The target, a helix-turn-helix type 11 domain-containing protein from Ligilactobacillus: MKNIKLTNREAKVLSIIKSHGTPITSTELHQITKLDKRTIMEIVARLRFKGVPIVSKRFGTNSGYSIAKDENERMRCVAMLSNQATTMMKNINGLANADLNNWDKHIKVM

The starting design, an 85-residue minibinder: MKELFEEFLEDAREFERKTADVLRTQSGLVSYLIRELLEAAKIIAEVGAMAVQSGNPKEEKLFKKNYKQFLESARNIERLIREMQ

Co-folded model of the target and the binder:
């Protein structure tokens, strides 16, 4: 049996996420805890590291946190985040490689 | 997995350190790409943290894929920086 040691802030954030009943946004967590959104993100990361199964759901402008109800919900969240990162890095590579091959050839205005 | 995740975090911090001066002194495409990769690194860190927590092989595979992609993108940006200097 593992012991999970939580700071006071971590315990408070976890309690709010667990008790909310629906996904809670970082904006809502900020309003309740008075912690800035960056601090909330760091606390969520530490909770995940400590074994709390917090999942993120995407909303238009904010993500919502909840406790994963089953493995499928957790896997969908991980897949969504991974696909987002993949897309960002494919775009980075496309722009970086296009600059090397095409930008200099088309920008030499004389 | 936890060790691999720690390695990713260190690589991401090193990339940020290596590129800090470029962000301070440059505008345009290269600085934009640096910022985009740093944002992607935050997302990859979430994937890695979840994979470490679960031990699920499918989650670990996704994190390893993203880590490999991060290294490739970092190398491409660093190459652009070198060519500017």
């Amino acid at each position: 049996m593992k012991n999970i040691k939580l700071t006071n802030r971590e315990a408070k954030v976890l309690s709010i996420i667990k008790s909310h009943g629906t996904p809670i946004t970082s904006t809502e967590l900020h309003q309740i805890t008075k912690l800035d959104k960056r601090t909330i993100m760091e606390i969520v990361a530490r909770l995940r590291f400590k074994g709390v199964p917090i999942v993120s759901k995407r909303f238009g402008t904010n993500s919502g946190y909840s406790i994963a109800k089953d493995e499928n919900e957790r896997m969908r969240c991980v897949a969504m985040l991974s696909n987002q990162a993949t897309t960002m890095m494919k775009n980075i590579n496309g722009l970086a490689n296009a600059d090397l091959n095409n930008w200099d050839k088309h920008i030499k205005v004389m | 997995m936890k060790e691999l995740f720690e390695e990713f975090l260190e690589d991401a911090r090193e990339f940020e350190r290596k590129t800090a001066d470029v962000l301070r002194t440059q505008s345009g495409l290269v600085s934009y790409l640096i910022r985009e990769l740093l944002e992607a690194a935050k997302i990859i860190a979430e994937v890695g943290a979840m994979a470490v927590q679960s031990g699920n092989p499918k989650e670990e595979k996704l994190f390893k894929k993203n880590y490999k992609q991060f290294l490739e993108s970092a190398r491409n940006i660093e190459r652009l920086i070198r060519e500017m200097q």

The binder's second and third helices lay along a helical stretch of the target from Glu71 to Asn97, where nonpolar side chains such as Val78, Met89 and Ile92 mixed with polar ones such as Ser82 and Thr86. A second target patch ran from Arg48 to Gly51. All structures and binding effects described here came from computation, not measurement.

The first variant changed Gln53 to Asp, Glu72 to His and Ser73 to Tyr. Gln53 had hydrogen-bonded to the backbone of target Gly51, Glu72 had grazed target Asn93, and Ser73 had bonded to that asparagine while touching target Met89. The variant scored below the starting design. Both hydrogen bonds disappeared, a plausible cause, although Tyr73 still lay against the same neighbors.

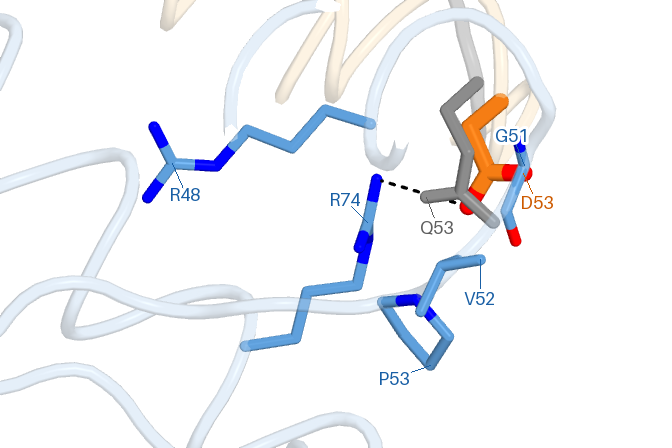
Gln53 to Asp near target Gly51 and Arg74, with the old side chain gray, the new one orange and target residues blue. Throughout, dashed lines are the polar contacts of just the one model drawn; the text counts only contacts that most of the models share.

Next came Phe5 to Arg, Met50 to Asp and Ser73 to Thr. Phe5 had touched target Phe49, and Met50 had nestled among target Arg48, Arg74, Cys77 and Val78. Predicted binding was greatly reduced. The complex could not be modelled reliably, so there were no new contacts to interpret. Placing a charge in the partly nonpolar site of Met50 may have contributed.

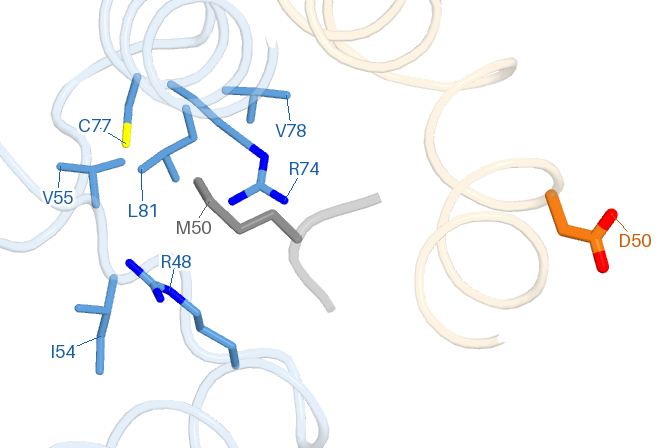
Met50 to Asp, laid onto the earlier design's pose, among target Arg48, Arg74, Cys77 and Val78.

Phe5 to Trp, Leu29 to Arg and Asn66 to Ser altered contacts with target Phe49, Leu95 and the Ser82/Thr86 pair, respectively. This variant ranked about level with the start. Trp5 left target Phe49 and Ser66 bonded only to target Ser82, but Arg29 reached the backbone of target Leu95 and Ala98. Gains and losses may have cancelled.

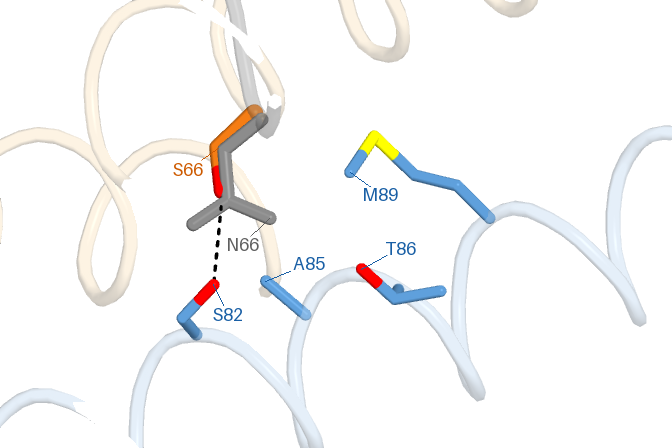
Asn66 to Ser beside target Ser82 and Thr86.

In the third helix, Leu62 to Ile was combined with Asn66 to Thr and Leu80 to Lys. Leu62 had covered target Val78, Ala79 and Ser82, next to the hydrogen bonds of Asn66, while Leu80 had scarcely reached target Ala96. Predicted binding was essentially unchanged. Ile62 kept only target Val78, and Thr66 touched target Ser82 without bonding to it. The contacts did not explain why these losses were tolerated.

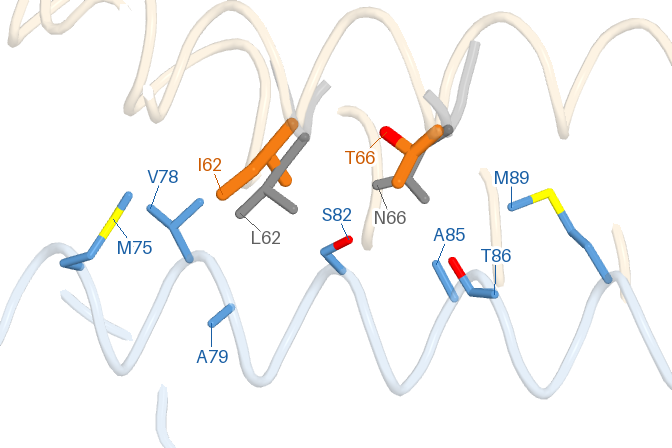
Asn66 to Thr and Leu62 to Ile facing target Val78, Ala79, Ser82 and Thr86.

Another variant carried Ile43 to Leu, Gln69 to Met and Arg79 to Leu. Ile43 had touched target Leu81, Gln84, Ala85 and Met88, while Gln69 and Arg79 had hydrogen-bonded to target Thr86 and Asn97, respectively. The calculation showed no clear preference. Leu43 retained target Gln84 and Ala85, Met69 lay against target Thr86 and Met89, and Leu79 lost steady contact. The two hydrogen bonds appeared dispensable in this combination.

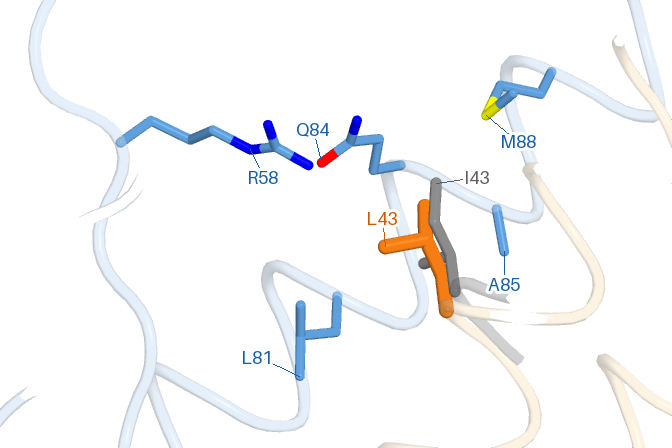
Ile43 to Leu near target Leu81, Gln84, Ala85 and Met88.

Glu46 to Gln, Met50 to Phe and Glu59 to Ala reworked the area around target Arg48 and Arg74. Met50 had touched both arginines, Glu46 had formed a salt bridge with the first, and Glu59 had paired with the second while sitting near the like charge of target Glu71. Predicted affinity was higher, and this variant became the current lead, with all three mutations carried forward.

Gln46 still hydrogen-bonded to target Arg48, Phe50 lay against both arginines and target Val78, and Ala59 met target Met75. Elsewhere, binder Glu39 gained a salt bridge to target Arg38. An aromatic ring can pack well against arginine, and removing Glu59 may have eased repulsion, but no single mutation could be credited.

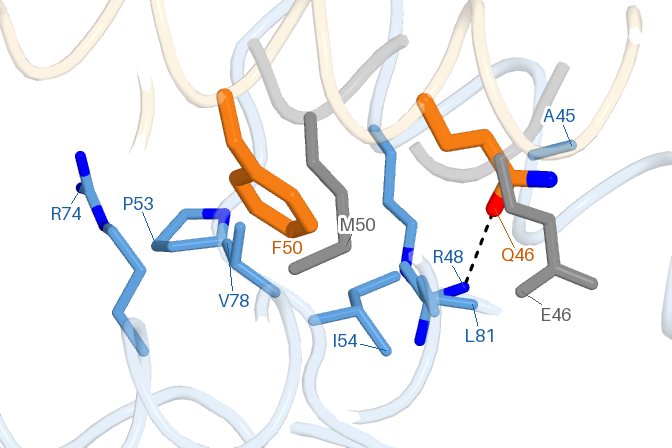
Met50 to Phe and Glu46 to Gln among target Ala45, Arg48, Arg74 and Val78.

The current lead then received Gln46 to Tyr, Leu62 to Phe and Glu72 to Trp. Gln46 had bonded to target Arg48, Leu62 had sat over target Val78, and Glu72 had been peripheral. The variant ranked lower. Tyr46 touched the arginine without a hydrogen bond, Phe62 traded target Val78 for Met75, and Trp72 added little. The rings at 46 and 62 may have been too bulky to preserve the fit.

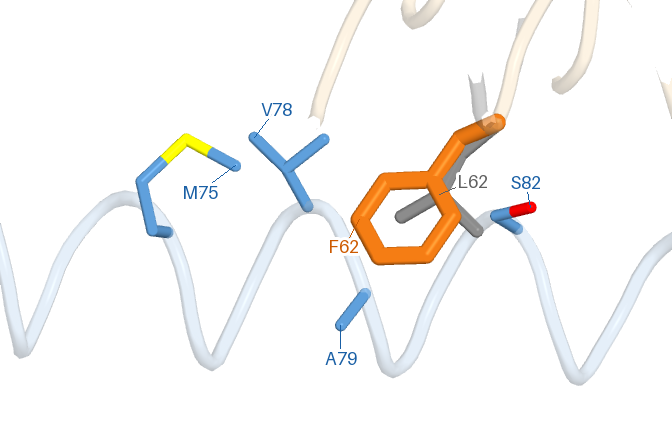
Leu62 to Phe beside target Met75, Val78, Ala79 and Ser82.

Leu9 to Tyr, Phe50 to Asp and Leu80 to Ile followed. Leu9 had brushed target Phe49, Phe50 had occupied the site between the target arginines, and Leu80 now rested on target Ala96. The calculation disfavored the combination. Tyr9 made no lasting contact, Ile80 kept its partner, and Asp50 formed a salt bridge with target Arg74 but left Arg48. The charge pair probably could not replace the ring's broad packing.

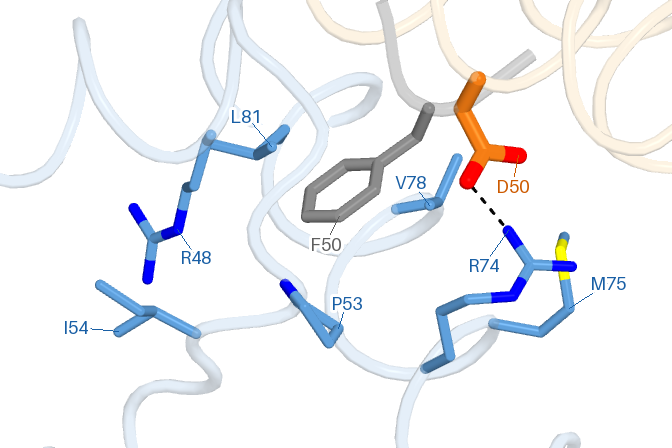
Phe50 to Asp among target Arg48, Arg74 and Val78.

Leu37 to Gln, Asn56 to Arg and Leu80 to Phe were tried together. Leu37 had touched target Met89 and Ile92, the loop residue Asn56 had bonded to target Glu71, and Leu80 had met target Ala96. The variant scored about the same as the current lead. Phe80 kept its contact, and Arg56 made a salt bridge with target Glu71, perhaps offsetting the loss of target Met89 by Gln37.

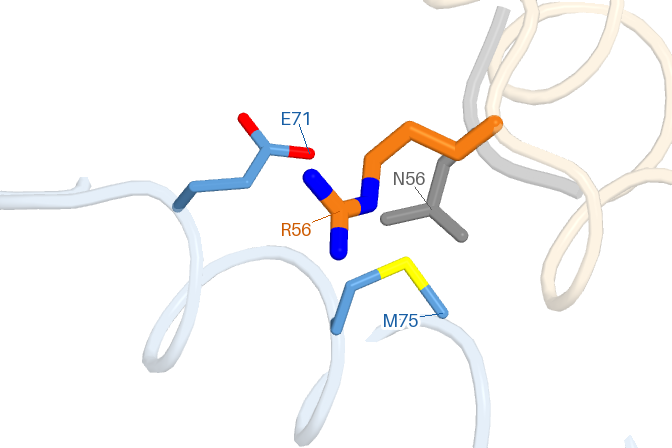
Asn56 to Arg beside target Glu71 and Met75.

In the second helix, Tyr32 to Phe accompanied Leu33 to Arg and Ala40 to Tyr. Tyr32 had skimmed target Leu95, Leu33 had fitted among target Ile92, Leu95 and Ala96, and Ala40 had faced target Met88. Predicted affinity was far lower. Arg33 kept only target Leu95, and Tyr40 extended to target Ile92, which binder Glu36 no longer touched. A charge in a nonpolar patch and a large ring in an alanine's space were both plausible causes.

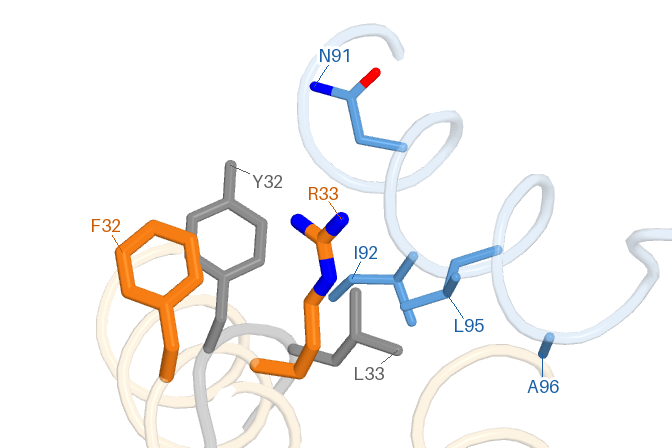
Leu33 to Arg and Tyr32 to Phe near target Ile92, Leu95 and Ala96.

Gln53 to Asn was made alone. In the current lead, Gln53 had hydrogen-bonded to the backbone of target Arg48 and Phe49. Predicted binding improved, and the variant took over as the current lead. Asn53 kept the bond to target Arg48 and settled against Gly51, while binder Ile43 regained contact with target Met88. Shorter by one methylene group, the amide probably fitted more snugly beside this target loop. Asp, similar in size but unable to donate a side-chain hydrogen bond, had appeared in a lower-ranked variant, though alongside other mutations.

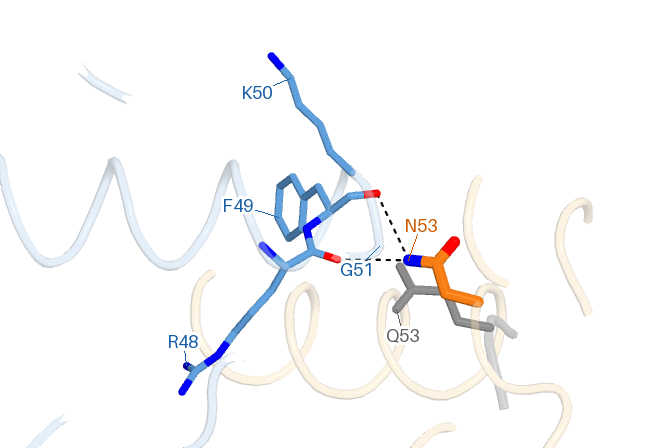
Gln53 to Asn beside target Arg48, Phe49 and Gly51.

The next variant changed binder Ala45 to Leu, Asn56 to Lys and Asn76 to Ser. The alanine had touched target Phe49, and the asparagines had bonded to target Glu71 and Asn93, respectively. It scored below the current lead. Leu45 lost steady contact, Lys56 touched target Glu71 without bonding, and Ser76 hardly reached the target. With losses at all three sites, the cost may have been shared.

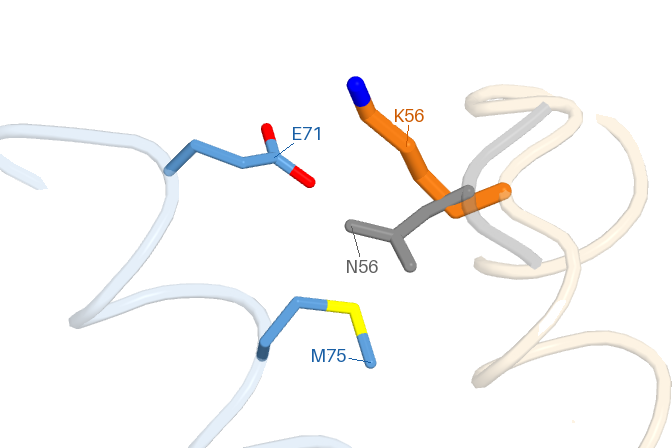
Asn56 to Lys near target Glu71 and Met75.

Glu36 to Tyr came with Phe50 to Ser and Phe70 to Tyr. Glu36 had lain on target Ile92, Phe50 had spanned target Arg48, Arg74, Val78 and Leu81, and Phe70 had been marginal. Predicted binding was reduced. Tyr36 added target Met88, but Ser50 only grazed target Arg74 and Val78. Vacating the ring's site was the likeliest explanation.

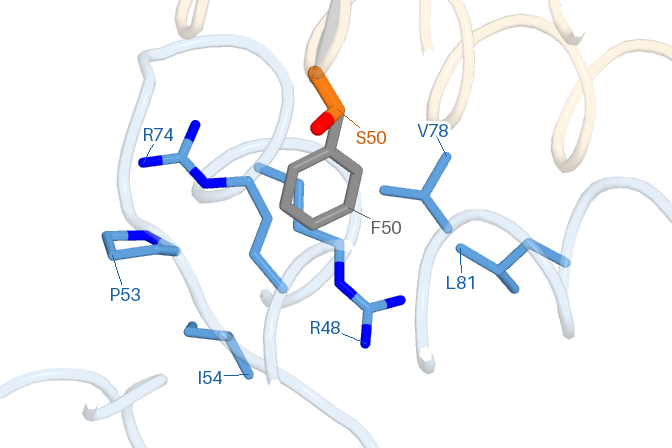
Phe50 to Ser among target Arg48, Arg74, Val78 and Leu81.

Phe70 to Met replaced a residue that had only brushed target Met89. The ranking hardly moved. Met70 made the same faint contact, suggesting that this position contributed little to the interface.

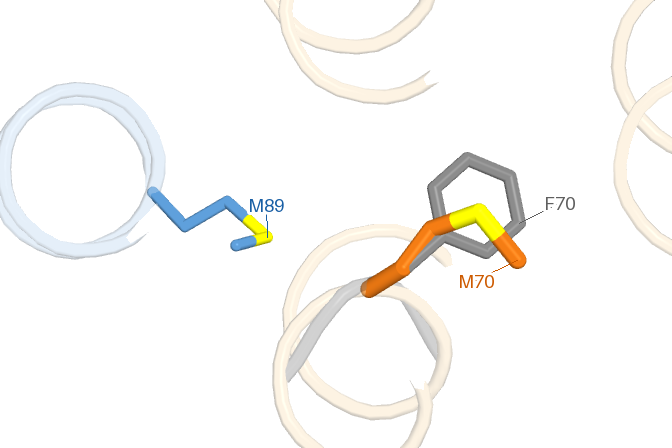
Phe70 to Met near target Met89.

Asn66 to Tyr replaced the amide that had hydrogen-bonded to target Thr86 and to both the backbone and side chain of target Ser82. The variant ranked far lower. Tyr66 still bonded to target Thr86 and reached Met89, but the bonds to the serine vanished, and binder Ile43, Val47 and Leu62 each lost some packing. Because Ser and Thr had been tolerated here in earlier combinations despite lost hydrogen bonds, the likelier problem was bulk wedging the helices apart.

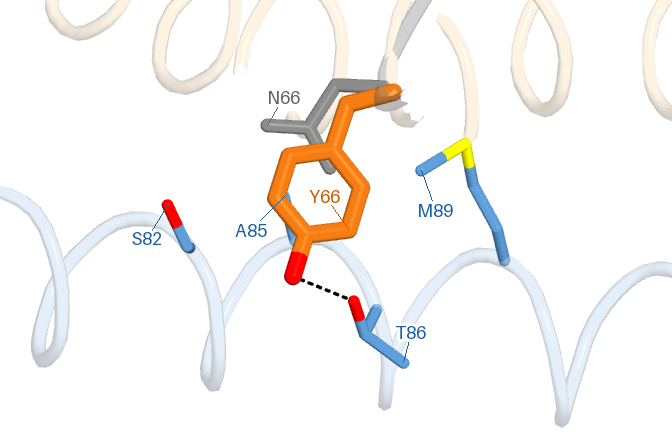
Asn66 to Tyr facing target Ser82, Thr86 and Met89.

Lys58 to Arg altered a side chain that had by now only a glancing contact with target Met75. Predicted affinity stayed about the same. Arg58 lay more fully against the methionine, apparently too minor a change to matter.

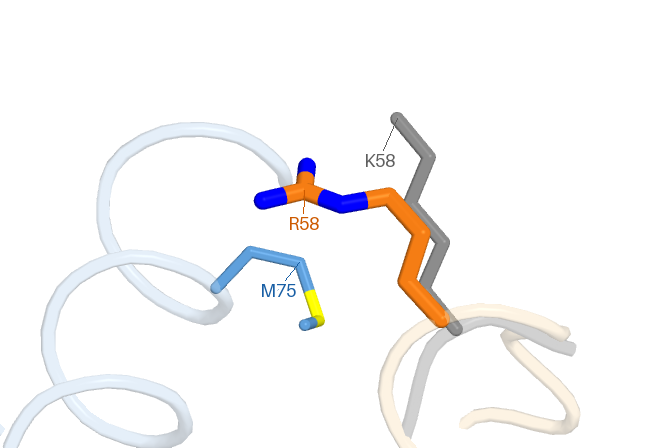
Lys58 to Arg beside target Met75.

Glu39 to Asn, Asn76 to His and Leu80 to Phe came next. Glu39 had skimmed target Met88, Asn76 had bonded to target Asn93, and Leu80 had rested on target Ala96. The calculation neither favored nor disfavored the variant. His76 moved its hydrogen bond to target Asn97, Phe80 loosened its contact, and binder Tyr32 picked up target Leu95, possibly an even trade.

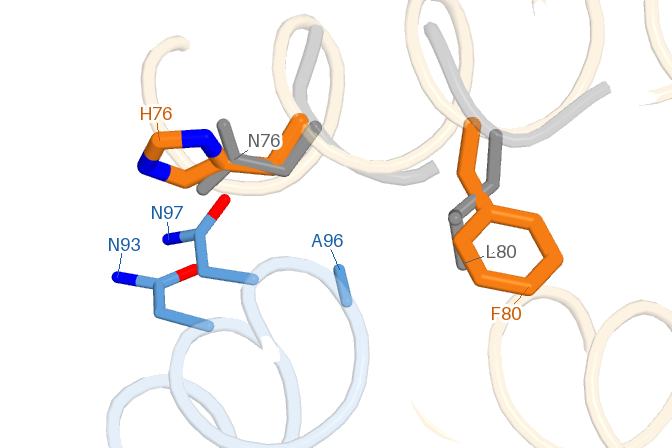
Asn76 to His and Leu80 to Phe near target Asn93, Ala96 and Asn97.

Leu37 to Asp, Ala49 to Leu and Ser54 to Thr changed residues that had touched the target's Met89/Ile92 pair, Phe49 and Arg74, respectively. Predicted affinity was lower. Asp37 lost target Met89, Leu49 kept its partner, and Thr54 hardly reached the arginine. Binder Phe50 also shifted off target Arg48 and Leu81 toward Met75. Either a carboxylate against a nonpolar surface or the disturbed ring could have been responsible.

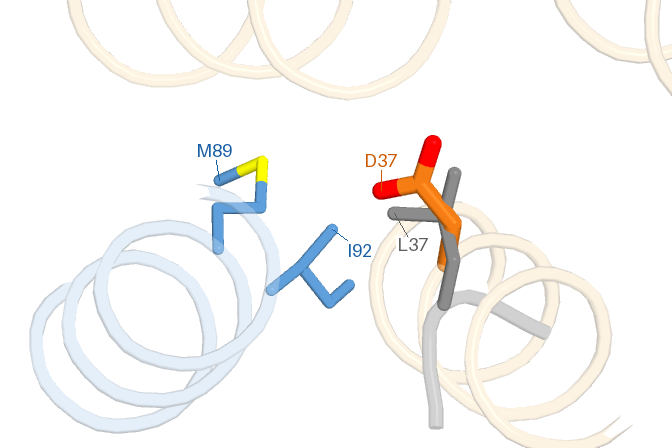
Leu37 to Asp beside target Met89 and Ile92.

Asn76 to Ala changed a residue that had hydrogen-bonded to target Asn93. Predicted binding was about unchanged. Ala76 made only fleeting contacts, so the bond was probably worth little, as is common where water can substitute. This also suggested that Asn76 to Ser had not been the main liability in its earlier combination.

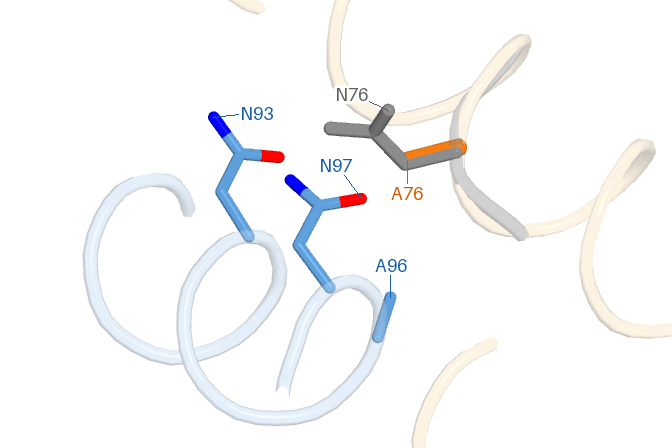
Asn76 to Ala near target Asn93, Ala96 and Asn97.

The best design overall carried Glu46 to Gln, Met50 to Phe, Gln53 to Asn and Glu59 to Ala. It ranked far above the start, and its interface was predicted with confidence.

Its sequence: MKELFEEFLEDAREFERKTADVLRTQSGLVSYLIRELLEAAKIIAQVGAFAVNSGNPKAEKLFKKNYKQFLESARNIERLIREMQ

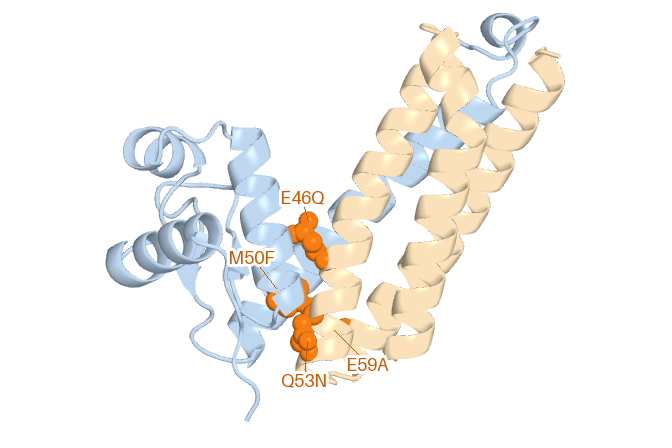
The final complex, with the target pale blue, the binder pale orange and side chains that differ from the start as orange spheres.

Against this target, the predictions favored a large nonpolar side chain at binder position 50, with Phe spanning target Arg48, Arg74, Val78 and Leu81, in the company of neutral Gln46 and small Ala59. They also favored a short amide at 53 to meet the target backbone, the only gain traced to a single mutation. Position 66 suited a compact polar residue facing target Ser82 and Thr86. Farther along, the best design kept Leu33, Leu37 and Ala40 against the nonpolar surface from target Met88 to Ala96, and an aliphatic residue at 62 over target Val78.

The calculation was fairly indifferent to the single mutations at binder positions 58, 70 and 76. It strongly disfavored Tyr at 66, and it disfavored combinations containing Asp or Ser at 50, a charge at 33 or 37, or a ring at 40, 46 or 62. Overall, the predictions favored side chains sized to their sites over added bulk or additional salt bridges.